The target is a bacterial HTH MarR-type domain-containing protein: MTAAADRDDEAVSRFIERFALVLSEAGFARMPARVFVALLATDSGQLTATEVAELLAVSPAAVSGAVRYLTQVGLIVREREPGSRRDHYRVRDDSWYESAMRREQMLVNWVDTLAMGADALGRDTPAGARLEESLAFMEFMTTEVPGLLDRWRTHRDQLRAQRA

The starting design is a 91-residue minibinder: GDDDDEEYFEEYDELFEAAEEAVRENPEEIGNTEDLARLVIRAMRKARPELLGSLTDDGLDALFYILFPEDYENDPEFRREFRRNLERLLR

Structure prediction before any mutation:
């Protein structure tokens, strides 16, 4: 069992870069992915732009661009304390993984395109039937994911109550 | 002290906002990467001319994924062509 004060900084750094690569392969630009994972790995869940730049050894322009992007896609929030010139960037509480799940479910373009293809190929042909089954899978997932997320939120609340 | 810690983050944010606005107001330019790069650089130069020449590779990359997030992975040729035009115009 490792406390935060006994934390292996090299292992944390390897985690940050490794998970940023995973996110990049899923479609994120690399710099936003690195910034996001750095925030996840911070106990408070928040950093200033200066802290991000120092932690990742990157330019002010890169940090500004990354946090602007992450804010736009809803993965972090920008907060400014009254009377301060410094913004803090905070990972949104508990929603980032739900957003990742919803992103996969926002394959509406896939559904529309698969339906168009199935119609064009003829649903009684082997190729058309294959696309129709693919379409049925995507439609099923679209229907089921909201309920799955509701069940997750119940489970999460139970986990949080156990830690209290 | 606190002014030294800013390191121009707000100014770069203004730069990126100017680029986004220019593209949003001129969607017809997207089809020609040279004209698009000129549009973006002109807007950025008007907003913060003192910072434009100091954009690093990471900053130029950020410009692309802010303006064209859907294309960052899906159209690498567009990304590279846009980058080459930006670099040429910034020299």
């Amino acid at each position: 069992m490792t406390a935060a004060a006994d934390r292996d900084d090299e292992a944390v750094s390897r985690f940050i870069e490794r998970f940023a690569l995973v996110l990049s392969e899923a479609g994120f630009a690399r710099m936003p992915a690195r910034v996001f994972v750095a925030l996840l790995a911070t106990d408070s869940g928040q950093l200033t732009a200066t802290e991000v730049a120092e932690l990742l050894a990157v330019s002010p322009a890169a940090v500004s661009g990354a946090v602007r992007y992450l804010t736009q896609v809803g993965l972090i929030v920008r907060e400014r304390e009254p009377g301060s010139r410094r913004d803090h960037y905070r990972v949104r509480d508990d929603s980032w993984y739900e957003s990742a799940m919803r992103r996969e479910q926002m394959l509406v373009n896939w559904v529309d395109t698969l339906a168009m293809g199935a119609d064009a190929l003829g649903r009684d042909t082997p190729a058309g039937a294959r696309l129709e089954e693919s379409l049925a899978f995507m439609e099923f997932m679209t229907t089921e994911v909201p309920g799955l997320l509701d069940r997750w939120r119940t489970h999460r609340d139970q986990l949080r109550a156990q830690r209290a | 002290g606190d002014d030294d810690d800013e390191e121009y983050f707000e100014e770069y944010d203004e730069l990126f906002e100017a680029a986004e606005e220019a593209v949003r107001e001129n969607p017809e330019e997207i089809g020609n990467t040279e004209d698009l790069a000129r549009l973006v650089i002109r807007a950025m130069r008007k907003a913060r001319p003192e910072l434009l020449g100091s954009l690093t590779d990471d900053g130029l990359d950020a410009l692309f994924y802010i303006l064209f997030p859907e294309d960052y992975e899906n159209d690498p040729e567009f990304r590279r062509e846009f980058r080459r035009n930006l670099e040429r115009l910034l020299r």

The site centres on the target helix running from Pro60 to Gln72, where small residues (Ala61, Ala62, Ser64, Gly65) form a low surface beside charged Arg68. The binder covers it with helices 1 and 3, while a loop reaches the target's Gly27 and Ala29. Each mutant is compared with the parent, the best design so far. All structures and changes in binding here are computed, not measured.

## Position 8

What does p.Tyr8Leu do in the binder's helix 1?

Prediction: Computed binding goes up. Tyr8 has no steady contact with the target, whereas Leu8 packs against its Pro60. A compact nonpolar side chain probably fits better against the proline ring. This mutant becomes the parent.

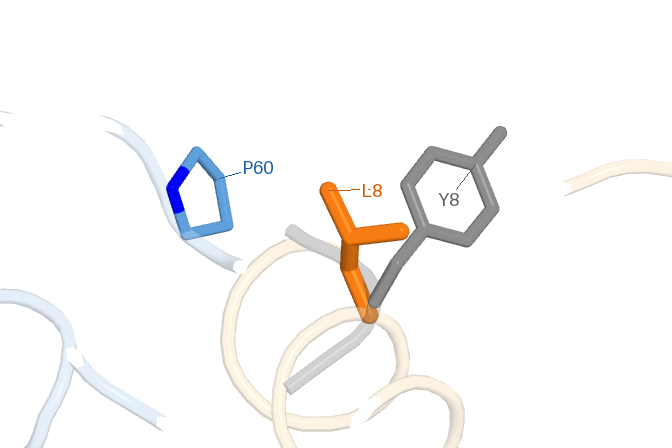
The p.Tyr8Leu substitution beside Pro60, with the old side chain gray, the new one orange and target residues blue. Dashes in these pictures mark polar contacts in a single prediction; the text counts only contacts that most of the models share.

## Positions 9 and 60

What follows from p.Phe9Ile in helix 1 with p.Leu60Tyr in helix 3?

Prediction: The modelled interface improves. Like Phe9, Ile9 touches the target's Ala49 and Pro60 and hydrogen-bonds through its backbone to Ser64. Its packing shifts from Thr50 and Val63 to Ser64 in this model. Binder residue 60 makes no steady contact before or after.

Elsewhere, binder Asp3 gains a salt bridge to target Arg86, Glu10 loses one to target Arg80, and Asp2 nears the target's like-charged Glu54. Neither substitution can take sole credit, and both are kept.

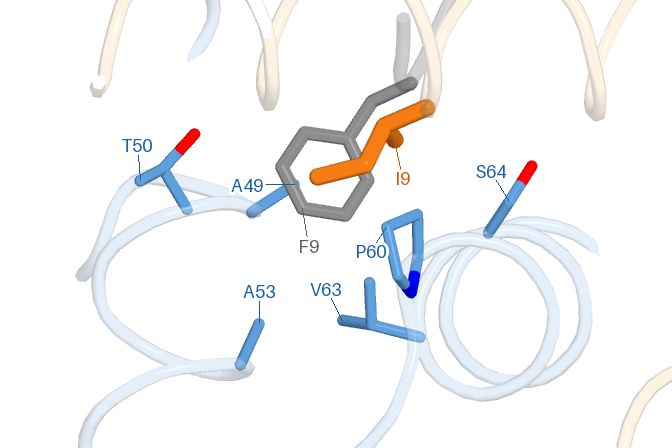
The p.Phe9Ile substitution with target Ala49, Thr50, Pro60, Val63 and Ser64.

## Position 62

How does p.Ala62Trp in helix 3 fare?

Prediction: A large predicted loss. The binder's Ala62 only grazes target Ala61 and Gly65, and with tryptophan the binder cannot be placed reliably. The helices probably lie too close here to admit a bulky ring. The parent stays.

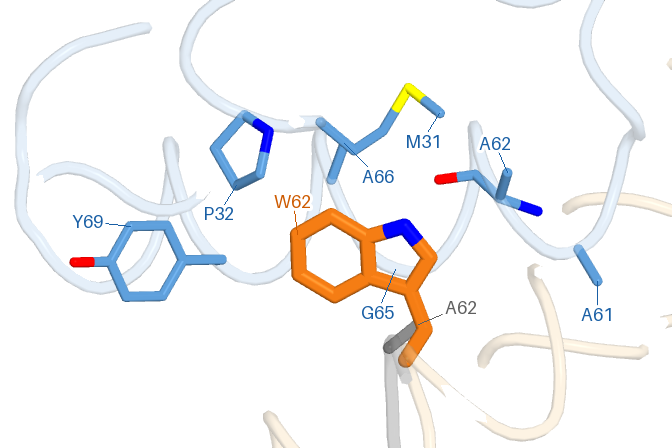
The binder's p.Ala62Trp substitution with target Ala61, Ala62 and Gly65.

## Positions 5 and 16

What happens when helix 1 takes p.Asp5Glu and p.Phe16Tyr?

Prediction: Computed binding rises. Tyr16 retains the ring's packing on target Ser64 and Gly65 and adds a hydrogen bond to the backbone of Ala61. Asp5 only brushes target Thr50, while Glu5 lies near the target's Glu54, a potentially repulsive pairing. The tyrosine hydroxyl therefore seems the likelier contributor, though it is not tested alone. Both substitutions carry forward.

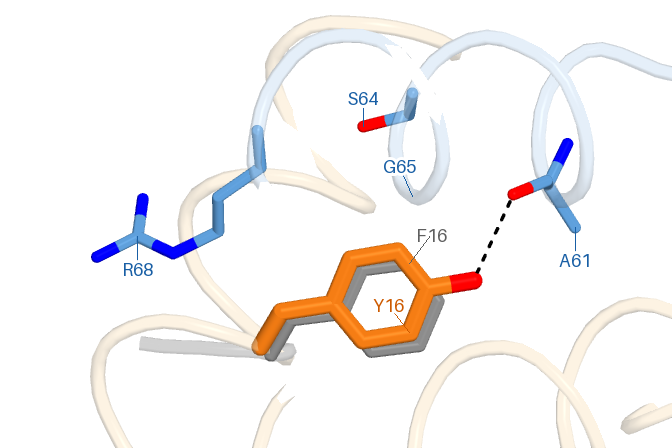
The p.Phe16Tyr substitution with target Ala61, Ser64 and Gly65.

## Positions 16 and 17

What comes of p.Tyr16Phe with neighbouring p.Glu17Asp?

Prediction: The modelled interface deteriorates. Phe16 still rests on target Ser64 and Gly65 but lacks the hydrogen bond to Ala61. Asp17 keeps Glu17's packing on target Arg68 and adds a salt bridge, while binder Ile9 loses a contact the parent makes with target Val63. The result again suggests that the hydroxyl matters, although Asp17 may contribute. Neither is kept.

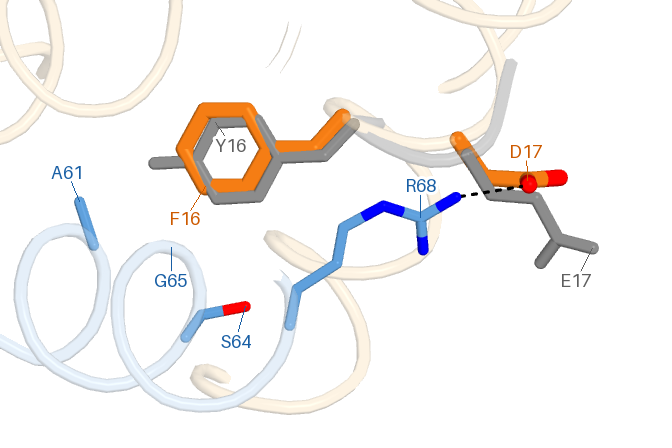
The p.Tyr16Phe and p.Glu17Asp substitutions with target Ala61, Ser64, Gly65 and Arg68.

## Positions 9 and 58

What is the effect of p.Ile9Asp with p.Asp58Asn in helix 3?

Prediction: Computed binding drops sharply, and no dependable pose emerges. In the parent, Ile9 nestles among target Ala49, Pro60, Val63 and Ser64, while Asp58 hydrogen-bonds to target Ser59 and touches Ala62. Burying a charge in the largely nonpolar patch around residue 9 is probably costly, but Asn58 may share the blame. The pair is discarded.

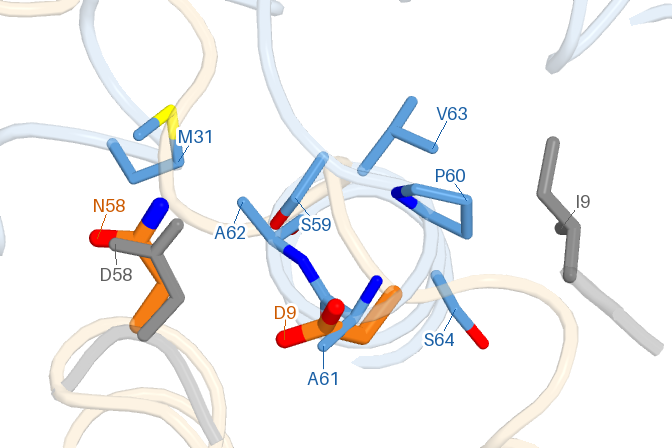
The p.Ile9Asp and p.Asp58Asn mutant, laid onto the parent's pose, with target Ser59, Pro60, Ala62 and Val63.

## Positions 12 and 73

How does the binder respond to p.Tyr12Phe in helix 1 and p.Glu73Asp in the loop?

Prediction: The modelled interface is about as good as before. Either ring at 12 packs on target Pro60 and Ala61, and either acid at 73 touches target Gly27. Binder Asp58 loses its hydrogen bond to target Ser59 without evident net cost. The parent is retained.

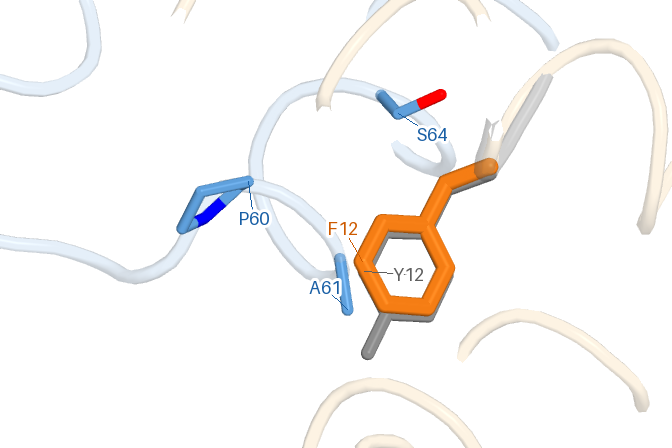
The p.Tyr12Phe substitution with target Pro60, Ala61 and Ser64.

## Position 12

What does p.Tyr12Phe do alone?

Prediction: Computed binding holds steady. Phenylalanine covers target Pro60 and Ala61 as tyrosine does, suggesting that the hydroxyl adds little here. The parent keeps Tyr12.

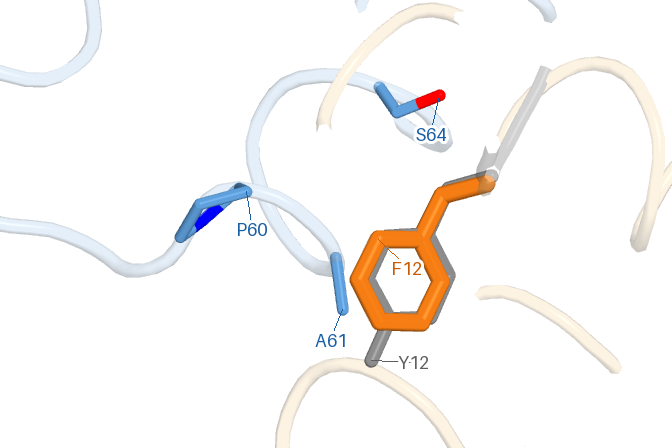
The lone p.Tyr12Phe substitution beside target Pro60 and Ala61.

## Positions 12 and 47

And if p.Tyr12Phe is joined by p.Ala47Val in helix 2?

Prediction: No clear predicted gain or loss. Ring packing on target Pro60 and Ala61 persists, and neither residue at 47 steadily touches the target. Binder Pro69 loses contact with target Tyr69. The mutant is set aside.

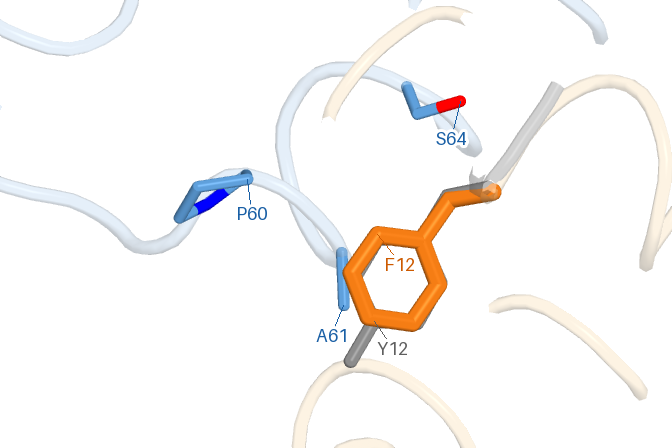
The p.Tyr12Phe substitution facing target Pro60, Ala61 and Ser64.

## Positions 20 and 71

What results from p.Glu20Gln in helix 1 and p.Asp71Leu in the loop?

Prediction: Computed binding is essentially unchanged. Glu20 forms a salt bridge with target Arg68 and a hydrogen bond with Gln72, whereas Gln20 hydrogen-bonds to both. Residue 71 has no steady target contact in either form. Neither substitution is adopted.

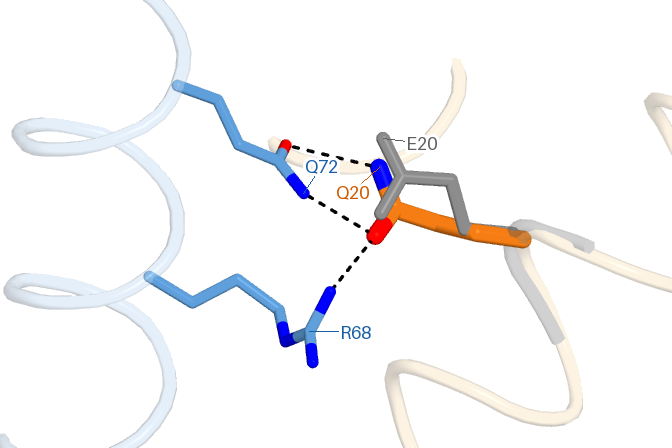
The p.Glu20Gln substitution with target Arg68 and Gln72.

## Position 20

How does p.Glu20Gln fare by itself?

Prediction: The modelled interface neither improves nor deteriorates. Gln20 again hydrogen-bonds to target Arg68 and Gln72, and binder Asp2 gains a salt bridge to target Arg86. A neutral polar group appears sufficient at 20, but the parent keeps glutamate.

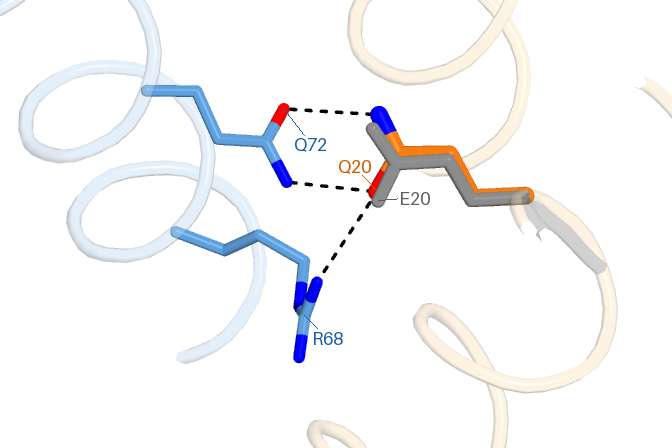
The lone p.Glu20Gln substitution beside target Arg68 and Gln72.

## Positions 17 and 73

What about p.Glu17Leu with p.Glu73Arg?

Prediction: Computed binding stays level. Leu17 leans on target Arg68 as glutamate does, and Arg73 still touches target Gly27 despite the reversed charge. Neither contact seems to need an acid. The parent is unchanged.

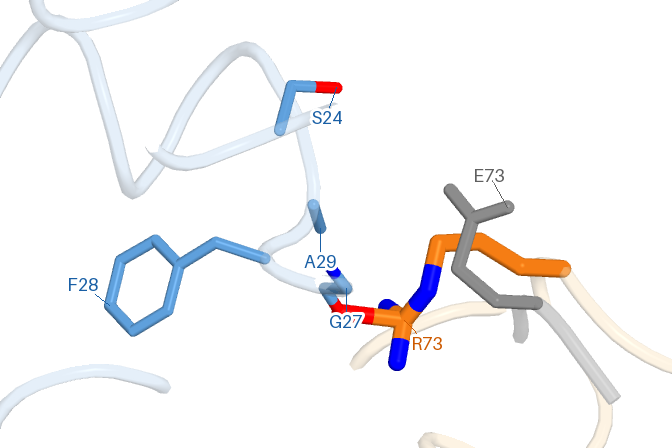
The p.Glu73Arg substitution with target Gly27, Phe28 and Ala29.

## Positions 10 and 72

What do p.Glu10Ile in helix 1 and p.Tyr72Phe in the loop bring?

Prediction: Little predicted difference. Glu10's marginal contact with target Arg80 disappears, while Phe72 preserves the packing on target Ala29, whose methyl group has no use for a hydroxyl. Neither carries forward.

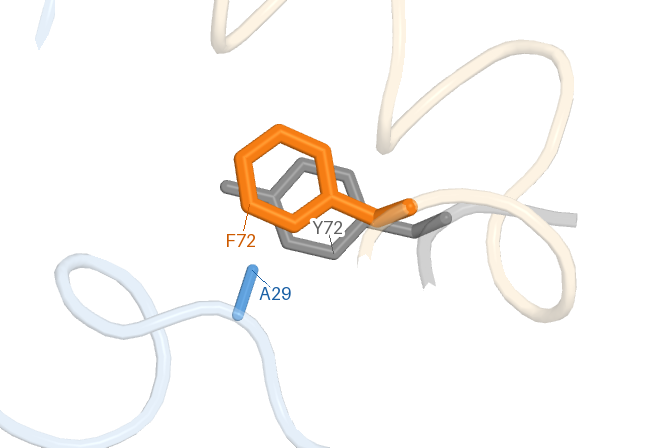
The p.Tyr72Phe substitution beside target Ala29.

## Position 9

What happens with p.Ile9Glu?

Prediction: The predicted loss is large, and the binder has no reliable placement. Glutamate replaces the side chain that packs on target Ala49, Pro60, Val63 and Ser64. This single substitution supports the inference that the patch needs a nonpolar partner and cannot compensate for stripping water from an acid. Ile9 stays.

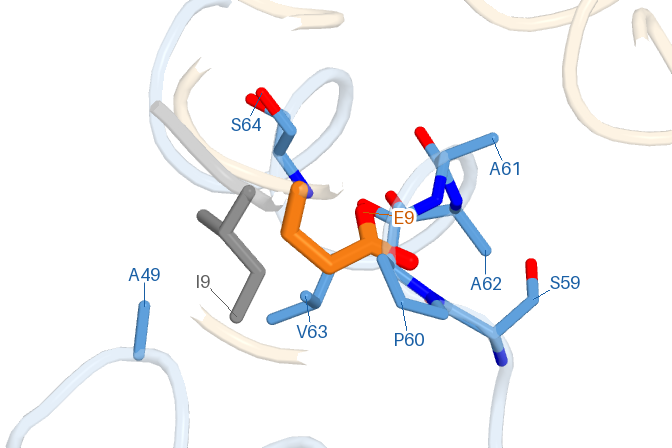
The p.Ile9Glu mutant, laid onto the parent's pose, with target Ala49, Pro60, Val63 and Ser64.

## Positions 58 and 69

How does p.Asp58His fare with p.Pro69Met in the loop?

Prediction: The modelled interface deteriorates greatly. His58 touches target Met31 and Ala62 but lacks aspartate's hydrogen bond to Ser59. Met69, like proline, packs on target Tyr69. Binder Ile9 also loses target Val63, and Asp13 loses its salt bridge to target Arg78.

The Ser59 bond is unlikely to explain everything, since an earlier mutant loses it with no predicted penalty. Histidine's bulk or a loop loosened by removing proline may disturb the fit. Both are dropped.

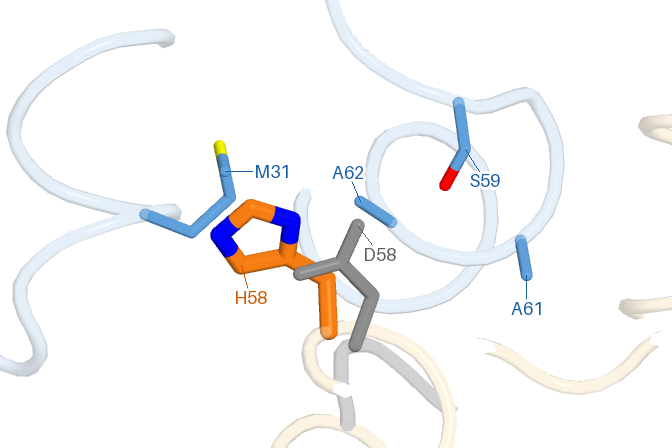
The p.Asp58His substitution with target Met31, Ser59 and Ala62.

## Position 68

What does p.Phe68Ser do in the binder's loop?

Prediction: Computed binding remains much the same. Neither side chain steadily contacts the target, which probably explains the indifference. The parent stands.

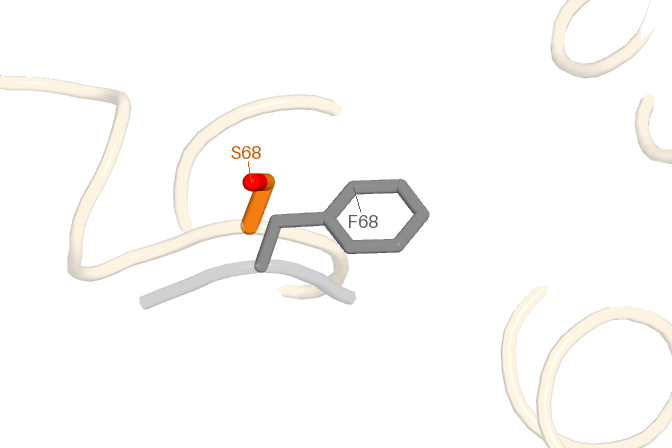
The p.Phe68Ser substitution, with no target residue near enough to draw.

## What the predictions favor

The best design combines p.Asp5Glu, p.Tyr8Leu, p.Phe9Ile, p.Phe16Tyr and p.Leu60Tyr, giving a confidently modelled interface and a large predicted gain over the start.

Its sequence is: GDDDEEELIEEYDELYEAAEEAVRENPEEIGNTEDLARLVIRAMRKARPELLGSLTDDGYDALFYILFPEDYENDPEFRREFRRNLERLLR

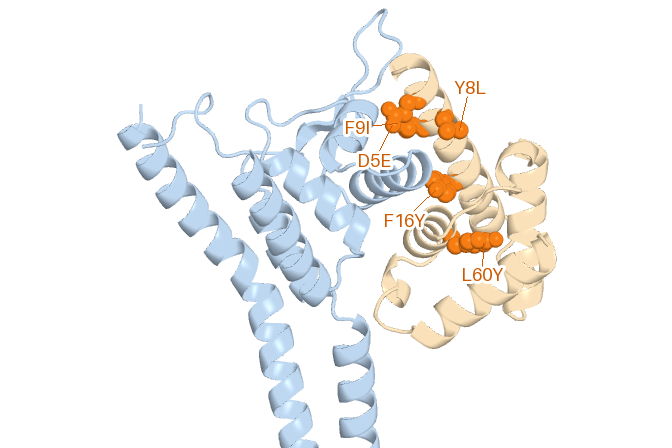
The whole complex, with the target pale blue, the binder pale orange and side chains that differ from the start as orange spheres.

The predictions favor nonpolar side chains around the target's Pro60: leucine at binder position 8, isoleucine at 9, and tyrosine or phenylalanine at 12. At 16 they lean toward tyrosine, which lies over target Ser64 and Gly65 and hydrogen-bonds to the Ala61 backbone. Position 20 can meet target Arg68 and Gln72 with glutamate or glutamine, and positions 17, 72 and 73 tolerate the replacements tried.

Binder Asp13 pairs with target Arg68 and Arg78, Tyr65 packs broadly from target Ala29 to Tyr69, and Ile66 rests on target Gly65 and Arg68. These look central, though none is varied.

The predictions argue against an acid at binder position 9 and a bulky ring at 62. Keeping Asp58 and Pro69 is also prudent, although their replacements appear only in double mutants.